The target is a bacterial HepT-like domain-containing protein. Its binding site is a mostly helical surface, with hydrophobic side chains lying among polar and charged ones and loops at the edge. The binder is a 123-residue nanobody, numbered sequentially along its chain rather than by an antibody scheme. All structures and binding effects described here are computed, not measured.

Target sequence: MDNKLEAKIANEVSRIDKLLNDSGLLFEVCAAREPDFIEISAAALTLHSFYNGLENIILLIVKNIDGAVEQDSQWHKFLFEQAFKANAKRTALFRADLKEALESYLYFRHFVRHSYGSELDWDRLRPLVEKIREVWDATKADLNNFRQNN

Starting nanobody: QVQLQESGGGLVQAGGSLRLSCAASGRTSGILVSGWFRQAPGKEREFVTAINYEFGIINYADSVKGRFTISRDNAKNTAYLQMNSLKPEDTAVYYCAGITAVDDDNYNFELYWGQGTQVTVSS

Here is the predicted structure of the unmutated complex.
Amino acid sequence: MDNKLEAKIANEVSRIDKLLNDSGLLFEVCAAREPDFIEISAAALTLHSFYNGLENIILLIVKNIDGAVEQDSQWHKFLFEQAFKANAKRTALFRADLKEALESYLYFRHFVRHSYGSELDWDRLRPLVEKIREVWDATKADLNNFRQNN
Amino acid sequence: QVQLQESGGGLVQAGGSLRLSCAASGRTSGILVSGWFRQAPGKEREFVTAINYEFGIINYADSVKGRFTISRDNAKNTAYLQMNSLKPEDTAVYYCAGITAVDDDNYNFELYWGQGTQVTVSS
Repeated sequence: MDNKLEAKIANEVSRIDKLLNDSGLLFEVCAAREPDFIEISAAALTLHSFYNGLENIILLIVKNIDGAVEQDSQWHKFLFEQAFKANAKRTALFRADLKEALESYLYFRHFVRHSYGSELDWDRLRPLVEKIREVWDATKADLNNFRQNN
Repeated sequence: QVQLQESGGGLVQAGGSLRLSCAASGRTSGILVSGWFRQAPGKEREFVTAINYEFGIINYADSVKGRFTISRDNAKNTAYLQMNSLKPEDTAVYYCAGITAVDDDNYNFELYWGQGTQVTVSS
């Protein structure tokens, strides 16, 4: 993997680390009691930025190793699927057992972008907030293995 | 840094209207959420309304739904709370709140509070 691509991936990983570290106090408040709407909004912004950051990493890898990515209406789902597939040029980015967890963040991104709910619902956000650190740690470990072997 | 300043509070008769303003100053690019809370003497601060501009989602507390409207003038970096059909139980100090992006990529967010403006609704 060339040094320029590696540096871009490392930068995006660092930005996601900072996002989740800076959100630590918010997540503690949400765990201790049902959050108010400002806290729910901040959590939703964090979840949305988390998936966008992850997707940027996937895009960097797929575009620079696999080739051009068409940005049609399904490209978010296309990129997500490519992260779990190997090809002649690279291994899969992530283990298959992460797919369900990461897909729930993609679905949340889709939900908030299309405004299907008129209000943000804590029951929808809670499982995502509760698992995000564990999911990111596992995803980052798989990404590090990919970066070392490709 | 962002600073928030409320204005428009005052004394009003029951059934009347007021419009509160929340002007943002400082580094105001990337305001993502504007909200209003209130606190009556001896009570906990309670949520009134908020708008998430990033997702286009608005929430109102049940006690104000249909009477209060939140809005924004983006050119002036100002959020508004239009309060109609005011009741004595709406008497409180009203605080605006905002969530801003710290960077252009929305990877860091900060919460800011105003100083508050008094609203008094007489019977």

What happens with p.Ile57Thr and p.Asn106Gln together? In the binder's CDR2, Ile57 lies against target Glu119 and Leu120, while in CDR3 the backbone of Asn106 hydrogen-bonds to target Ser49. By the model, this variant is far less likely to bind than the start. Gln106 keeps the backbone bond, and Thr57 touches target Ser118 and Leu120. Losing hydrophobic surface at 57 may hurt, but the pair cannot be separated here.

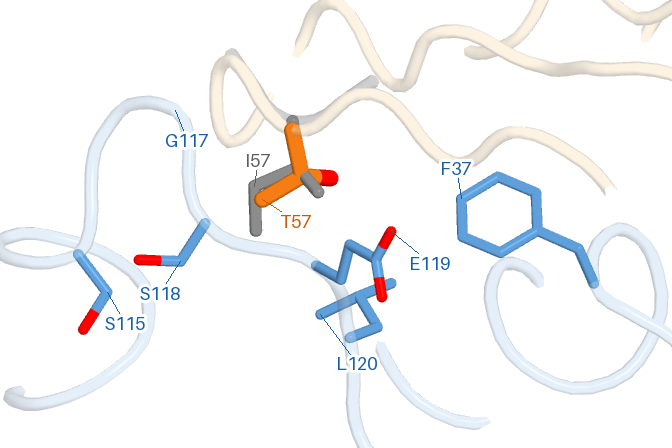
The p.Ile57Thr substitution near target Phe37, Ser118, Glu119 and Leu120, with the old side chain gray, the new one orange and target residues blue. Each close-up shows one of several predicted models, with close polar atoms joined by dashes; the text follows the consensus of the predictions, so the two can differ.

How does p.Asp105Gly fare? Asp105, in CDR3, forms a salt bridge with target Arg15. The model finds the variant more likely to bind, and it becomes the running best. Gly105 bonds to Arg15 through its backbone, while binder Asn106 gains target Lys18 and binder Tyr107 gains target Leu19 and Ser49. Glycine's flexibility probably lets the loop settle in a way that outweighs the lost salt bridge.

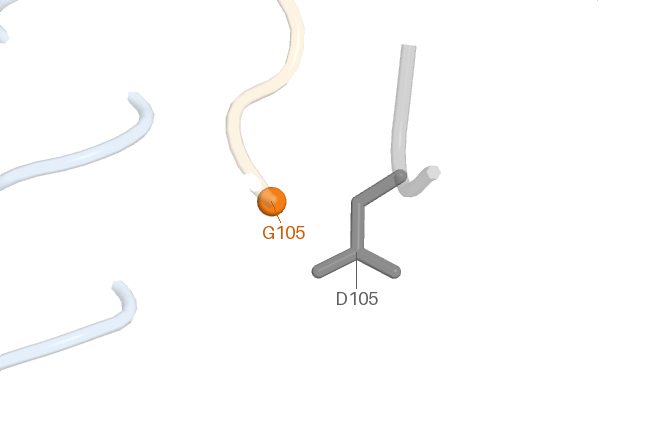
The p.Asp105Gly substitution, with the old binder laid onto the new pose and no target residue near enough to draw.

What about p.Phe55Tyr with p.Tyr107Ala? Phe55 in CDR2 rests on target Ala44, Leu45, His48 and Val112. Tyr107 in CDR3 covers target Arg15, Leu19, Ser49 and Gly53 and hydrogen-bonds to Glu12 and Asn56. Binding becomes much less likely in the model. Tyr55 adds hydrogen bonds to target His48 and the Ala44 backbone, but Ala107 only grazes the surface, and binder Asn108 loses its contacts too. Removing the ring at 107 is the likelier cause.

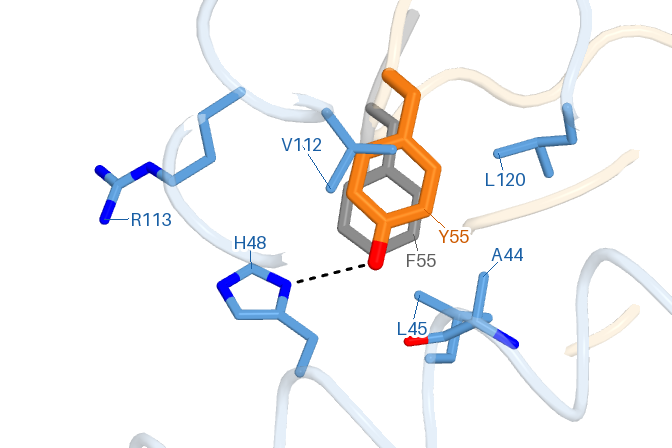
The p.Phe55Tyr substitution among target Ala44, Leu45, His48 and Val112.

Where do p.Gly105Gln and p.Phe109Met lead? Gly105 has its backbone bond to target Arg15, and Phe109, also in CDR3, sits on target Ala42, Leu45 and Thr46. The modelled variant is less likely to bind than the running best. Gln105 still bonds to Arg15, but Met109 misses Ala42, and binder Tyr107 loses its bond to target Asn56. A less pliable loop or the missing ring could be responsible.

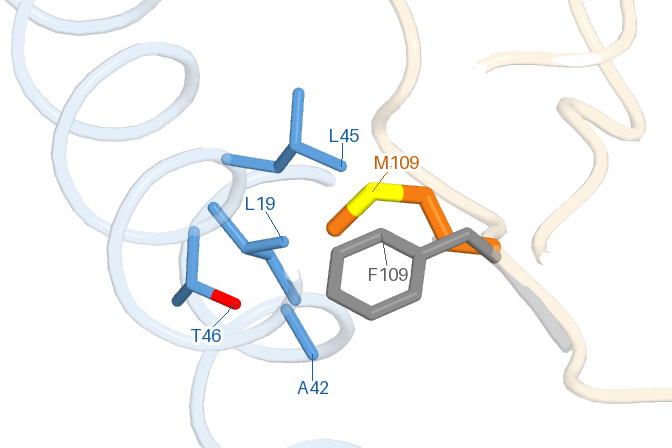
The p.Phe109Met substitution beside target Leu19, Ala42, Leu45 and Thr46.

And p.Asp104Asn with p.Gly105Pro? In CDR3, Asp104 just brushes target Lys18, next to the glycine that bonds to target Arg15. The predicted likelihood of binding drops sharply. Asn104 makes no lasting contact, Pro105 leans on Arg15 without the bond, and binder Phe109 slips off target Ala42 and Thr46. Proline restricts the backbone and may distort the loop, though the lost negative charge could matter too.

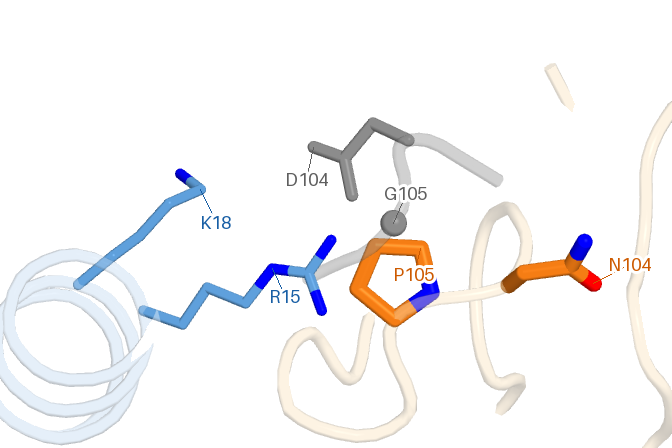
The p.Gly105Pro and p.Asp104Asn substitutions near target Arg15 and Lys18.

What if p.Gly105Gln is paired with p.Asn106Glu? The outgoing residues contact target Arg15 and Lys18, respectively. This variant is far less likely to bind, by the model. Gln105 bonds to Arg15, while Glu106 leaves Lys18 despite its opposite charge and makes a backbone bond to target Ser49. Binder Tyr107 again loses its bond to target Asn56, suggesting that the loop sits less well.

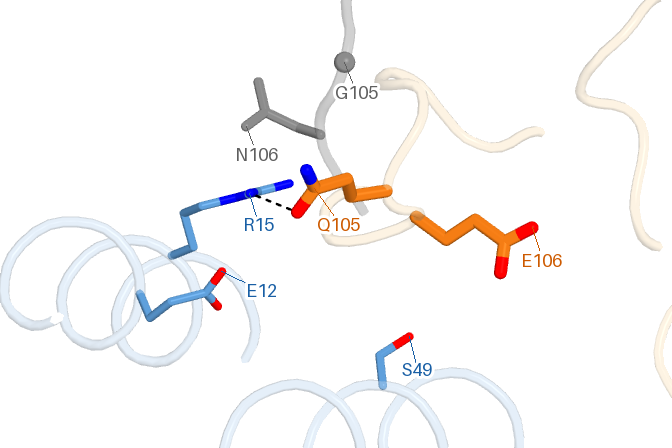
The p.Asn106Glu and p.Gly105Gln substitutions near target Glu12, Arg15 and Ser49, with the old binder laid onto the new pose.

How does CDR2 respond to p.Ala50Phe and p.Glu54Gln? Ala50 touches target Phe37, while Glu54 lies on target Leu45 and forms a salt bridge with Arg113. The model rates the result less likely to bind. Both new residues keep the packing, but the salt bridge goes, binder Asn59 leaves target Phe37, and the binder's own framework Phe37 leaves target Asp36. The large ring at 50 may crowd its neighbors, although neither substitution is tested alone.

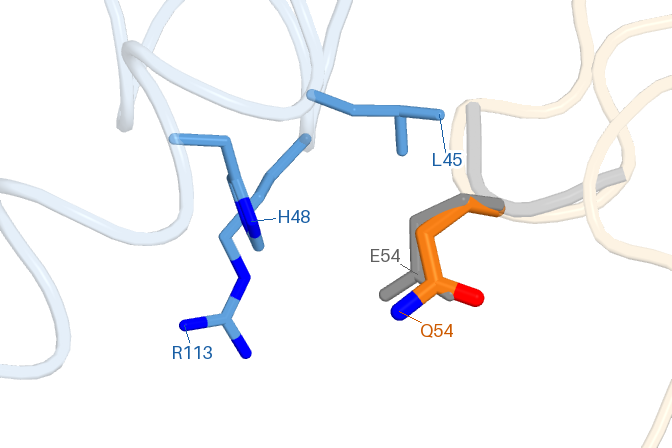
The p.Glu54Gln substitution near target Leu45, His48 and Arg113.

What does p.Ile57Thr do by itself? In the running best, Ile57 contacts target Phe37, Ser118 and Leu120. With threonine there, the binder is less likely to bind in the model. Thr57 loses Phe37, and new hydrogen bonds from neighboring binder residues to target Gly117, Ser118 and Leu120 do not compensate. A hydroxyl seems poorly suited to this spot between hydrophobic side chains.

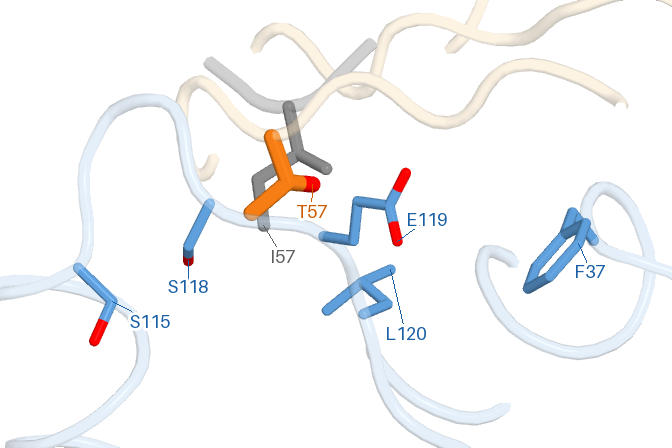
The p.Ile57Thr substitution near target Phe37, Ser118, Glu119 and Leu120.

And p.Phe55Tyr alone? Phe55 occupies the patch formed by target Ala44, Leu45, His48 and Val112. By the model, the variant is about as likely to bind as the running best, which stays unchanged. Tyr55 bonds to target His48 and the Ala44 backbone, while binder Phe109 loses target Ala42 and Thr46. Either ring appears acceptable, which points to p.Tyr107Ala as the source of the earlier large drop.

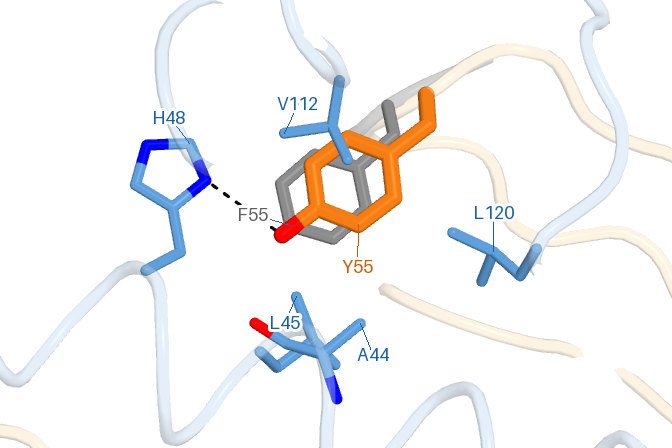
The p.Phe55Tyr substitution among target Ala44, Leu45, His48, Val112 and Leu120.

What comes of p.Asn52His with p.Asn59Thr? In CDR2, Asn52 lightly touches target Ser41 and Leu45, and Asn59 rests on target Phe37. The model makes binding far less likely. His52 reaches target Phe37 and Leu120 and bonds to Ser41, but Thr59 makes only faint contact, and binder Val33 and Glu54 lose target Ser41 and Leu45, respectively. Histidine may win its contacts by displacing its neighbors.

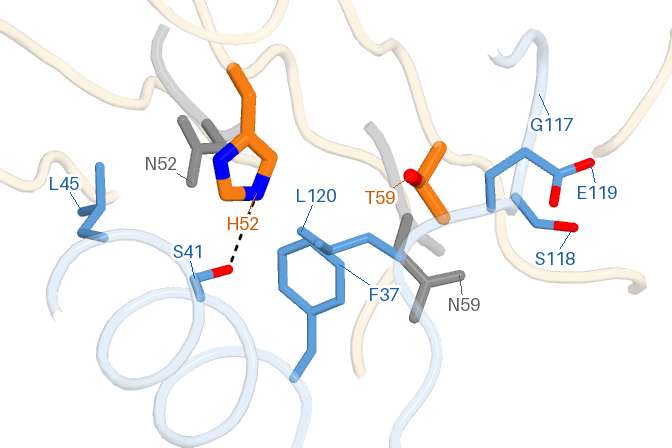
The p.Asn59Thr and p.Asn52His substitutions near target Phe37, Ser41, Leu45 and Leu120.

What is the effect of p.Leu32Ile? Leu32, in CDR1, presses against target Leu45. The variant is much less likely to bind, by the model, which cannot place it on the target with confidence. That leaves no reliable contacts to explain the result. Isoleucine branches closer to the backbone than leucine, so shape may matter here.

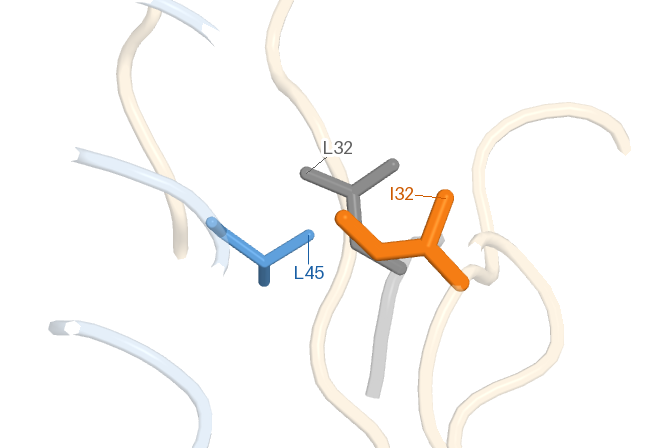
The p.Leu32Ile substitution beside target Leu45.

How do p.Glu54Lys and p.Ile57Val work together? Glu54 contacts target Leu45 and pairs with Arg113, and Ile57 meets target Phe37, Ser118 and Leu120. This variant is predicted to be more likely to bind, and both substitutions enter the running best. Lys54 keeps Leu45 without the salt bridge, so that bridge looks dispensable. Val57 keeps isoleucine's partners and adds target Glu119, while binder Asn52 bonds to target Ser41. Valine is shaped like threonine but is nonpolar, which may suit the site, though the credit belongs to the pair.

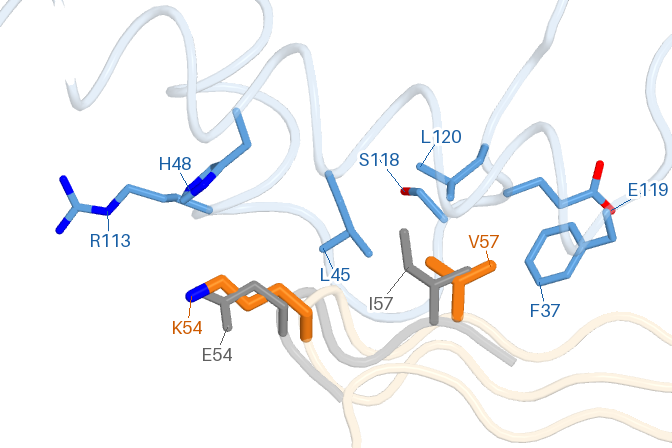
The p.Ile57Val and p.Glu54Lys substitutions near target Phe37, Leu45, Arg113 and Leu120.

What about p.Asn108Tyr and p.Phe109Arg in CDR3? Asn108 hydrogen-bonds to target Asp22 and the Lys18 backbone, and Phe109 covers target Ala42 and Leu45. Modelled binding becomes far less likely. Tyr108 touches the same partners without bonding, Arg109 keeps only Leu45, and binder Gly105 loses its bond to target Arg15. Extra bulk at 108 and a charge on a hydrophobic patch are both plausible causes.

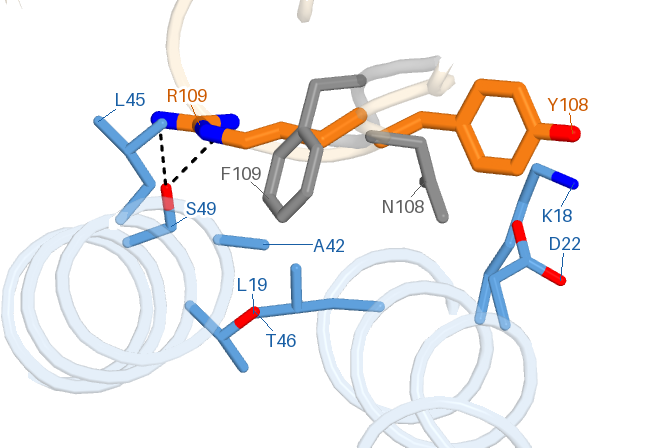
The p.Phe109Arg and p.Asn108Tyr substitutions near target Lys18, Asp22, Ala42 and Leu45.

Where do p.Asn106Val and p.Asn108His leave the design? Both asparagines touch target Lys18, and Asn108 also bonds to target Asp22. It is less likely to bind, according to the model. Val106 trades Lys18 for a backbone bond to target Ser49, His108 retains only packing on Lys18, and binder Gly105 again loses its bond to target Arg15. The branched valine or the bulkier histidine may shift the loop.

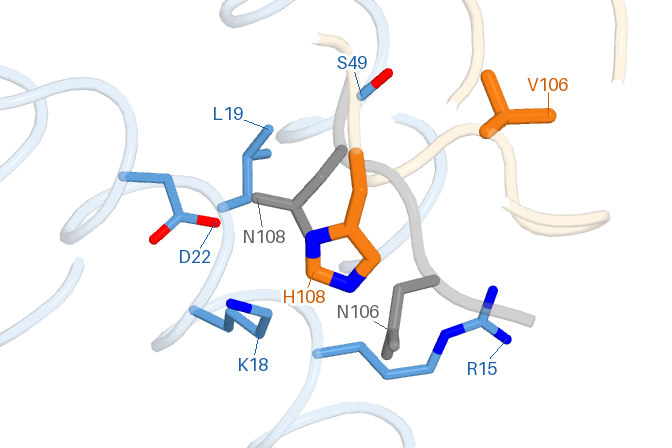
The p.Asn108His and p.Asn106Val substitutions near target Arg15, Lys18, Asp22 and Ser49.

What follows from p.Leu32Glu with p.Ile99Val? Leu32 sits on target Leu45, and Ile99 in CDR3 sits on target Ala42. The model judges this variant much less likely to bind. Glu32 still meets Leu45, but the shorter Val99 only skims target Ile38 and Leu45, and binder Phe109 loses Ala42. The pair probably undermines the hydrophobic center by adding charge and removing packing.

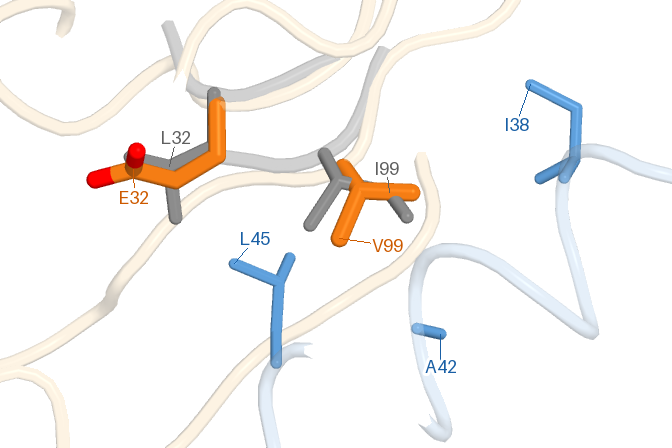
The p.Ile99Val and p.Leu32Glu substitutions near target Ile38, Ala42 and Leu45.

How does CDR3 take p.Val102Leu and p.Asn108Ser? Val102 has no stable contact with the target, whereas Asn108 bonds to target Lys18 and Asp22. By the model, the variant is more likely to bind, and it becomes the running best. Leu102 also stays off the target and Ser108 hardly touches it, while binder Tyr107 gains packing on target Glu12 and binder Asn52 on target Phe37. The contacts do not readily explain the gain. A small residue at 108 may give the loop room, or Leu102 may support its shape.

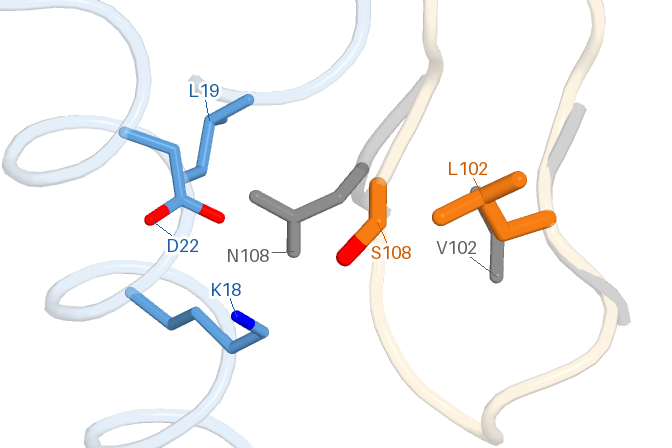
The p.Asn108Ser and p.Val102Leu substitutions, with target Lys18, Leu19 and Asp22.

That variant is the best overall, carrying p.Glu54Lys, p.Ile57Val, p.Val102Leu, p.Asp105Gly and p.Asn108Ser. The model places it confidently and finds it far more likely to bind than the start.

Final nanobody: QVQLQESGGGLVQAGGSLRLSCAASGRTSGILVSGWFRQAPGKEREFVTAINYKFGVINYADSVKGRFTISRDNAKNTAYLQMNSLKPEDTAVYYCAGITALDDGNYSFELYWGQGTQVTVSS

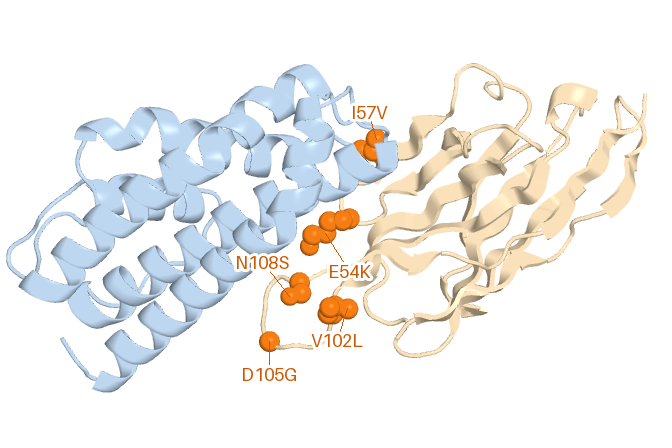
The whole final complex, with the target pale blue, the binder pale orange and side chains that differ from the start shown as orange spheres.

For this target, the predictions favor a hydrophobic center around its Leu45, formed by binder Leu32, Ile99, Phe109 and an aromatic ring at 55. Target Phe37 and Ile38 are met by the binder's framework Phe37 and Phe47 and a small Ala50, with a nonpolar residue at 57 spanning target Phe37 and Leu120. At the polar end, the favored CDR3 has glycine at 105, asparagine at 106, a small residue at 108 and Tyr107 bonding to target Glu12 and Asn56.

The predictions argue against isoleucine at binder position 32 and threonine at 57. With less certainty, since these came in pairs, they also discourage charge at 32 or 109, bulk at 50, 52 or 108, and losing Gly105 or the ring at 107. Throughout, they favor well-fitted packing and a well-seated CDR3 over extra hydrogen bonds or salt bridges.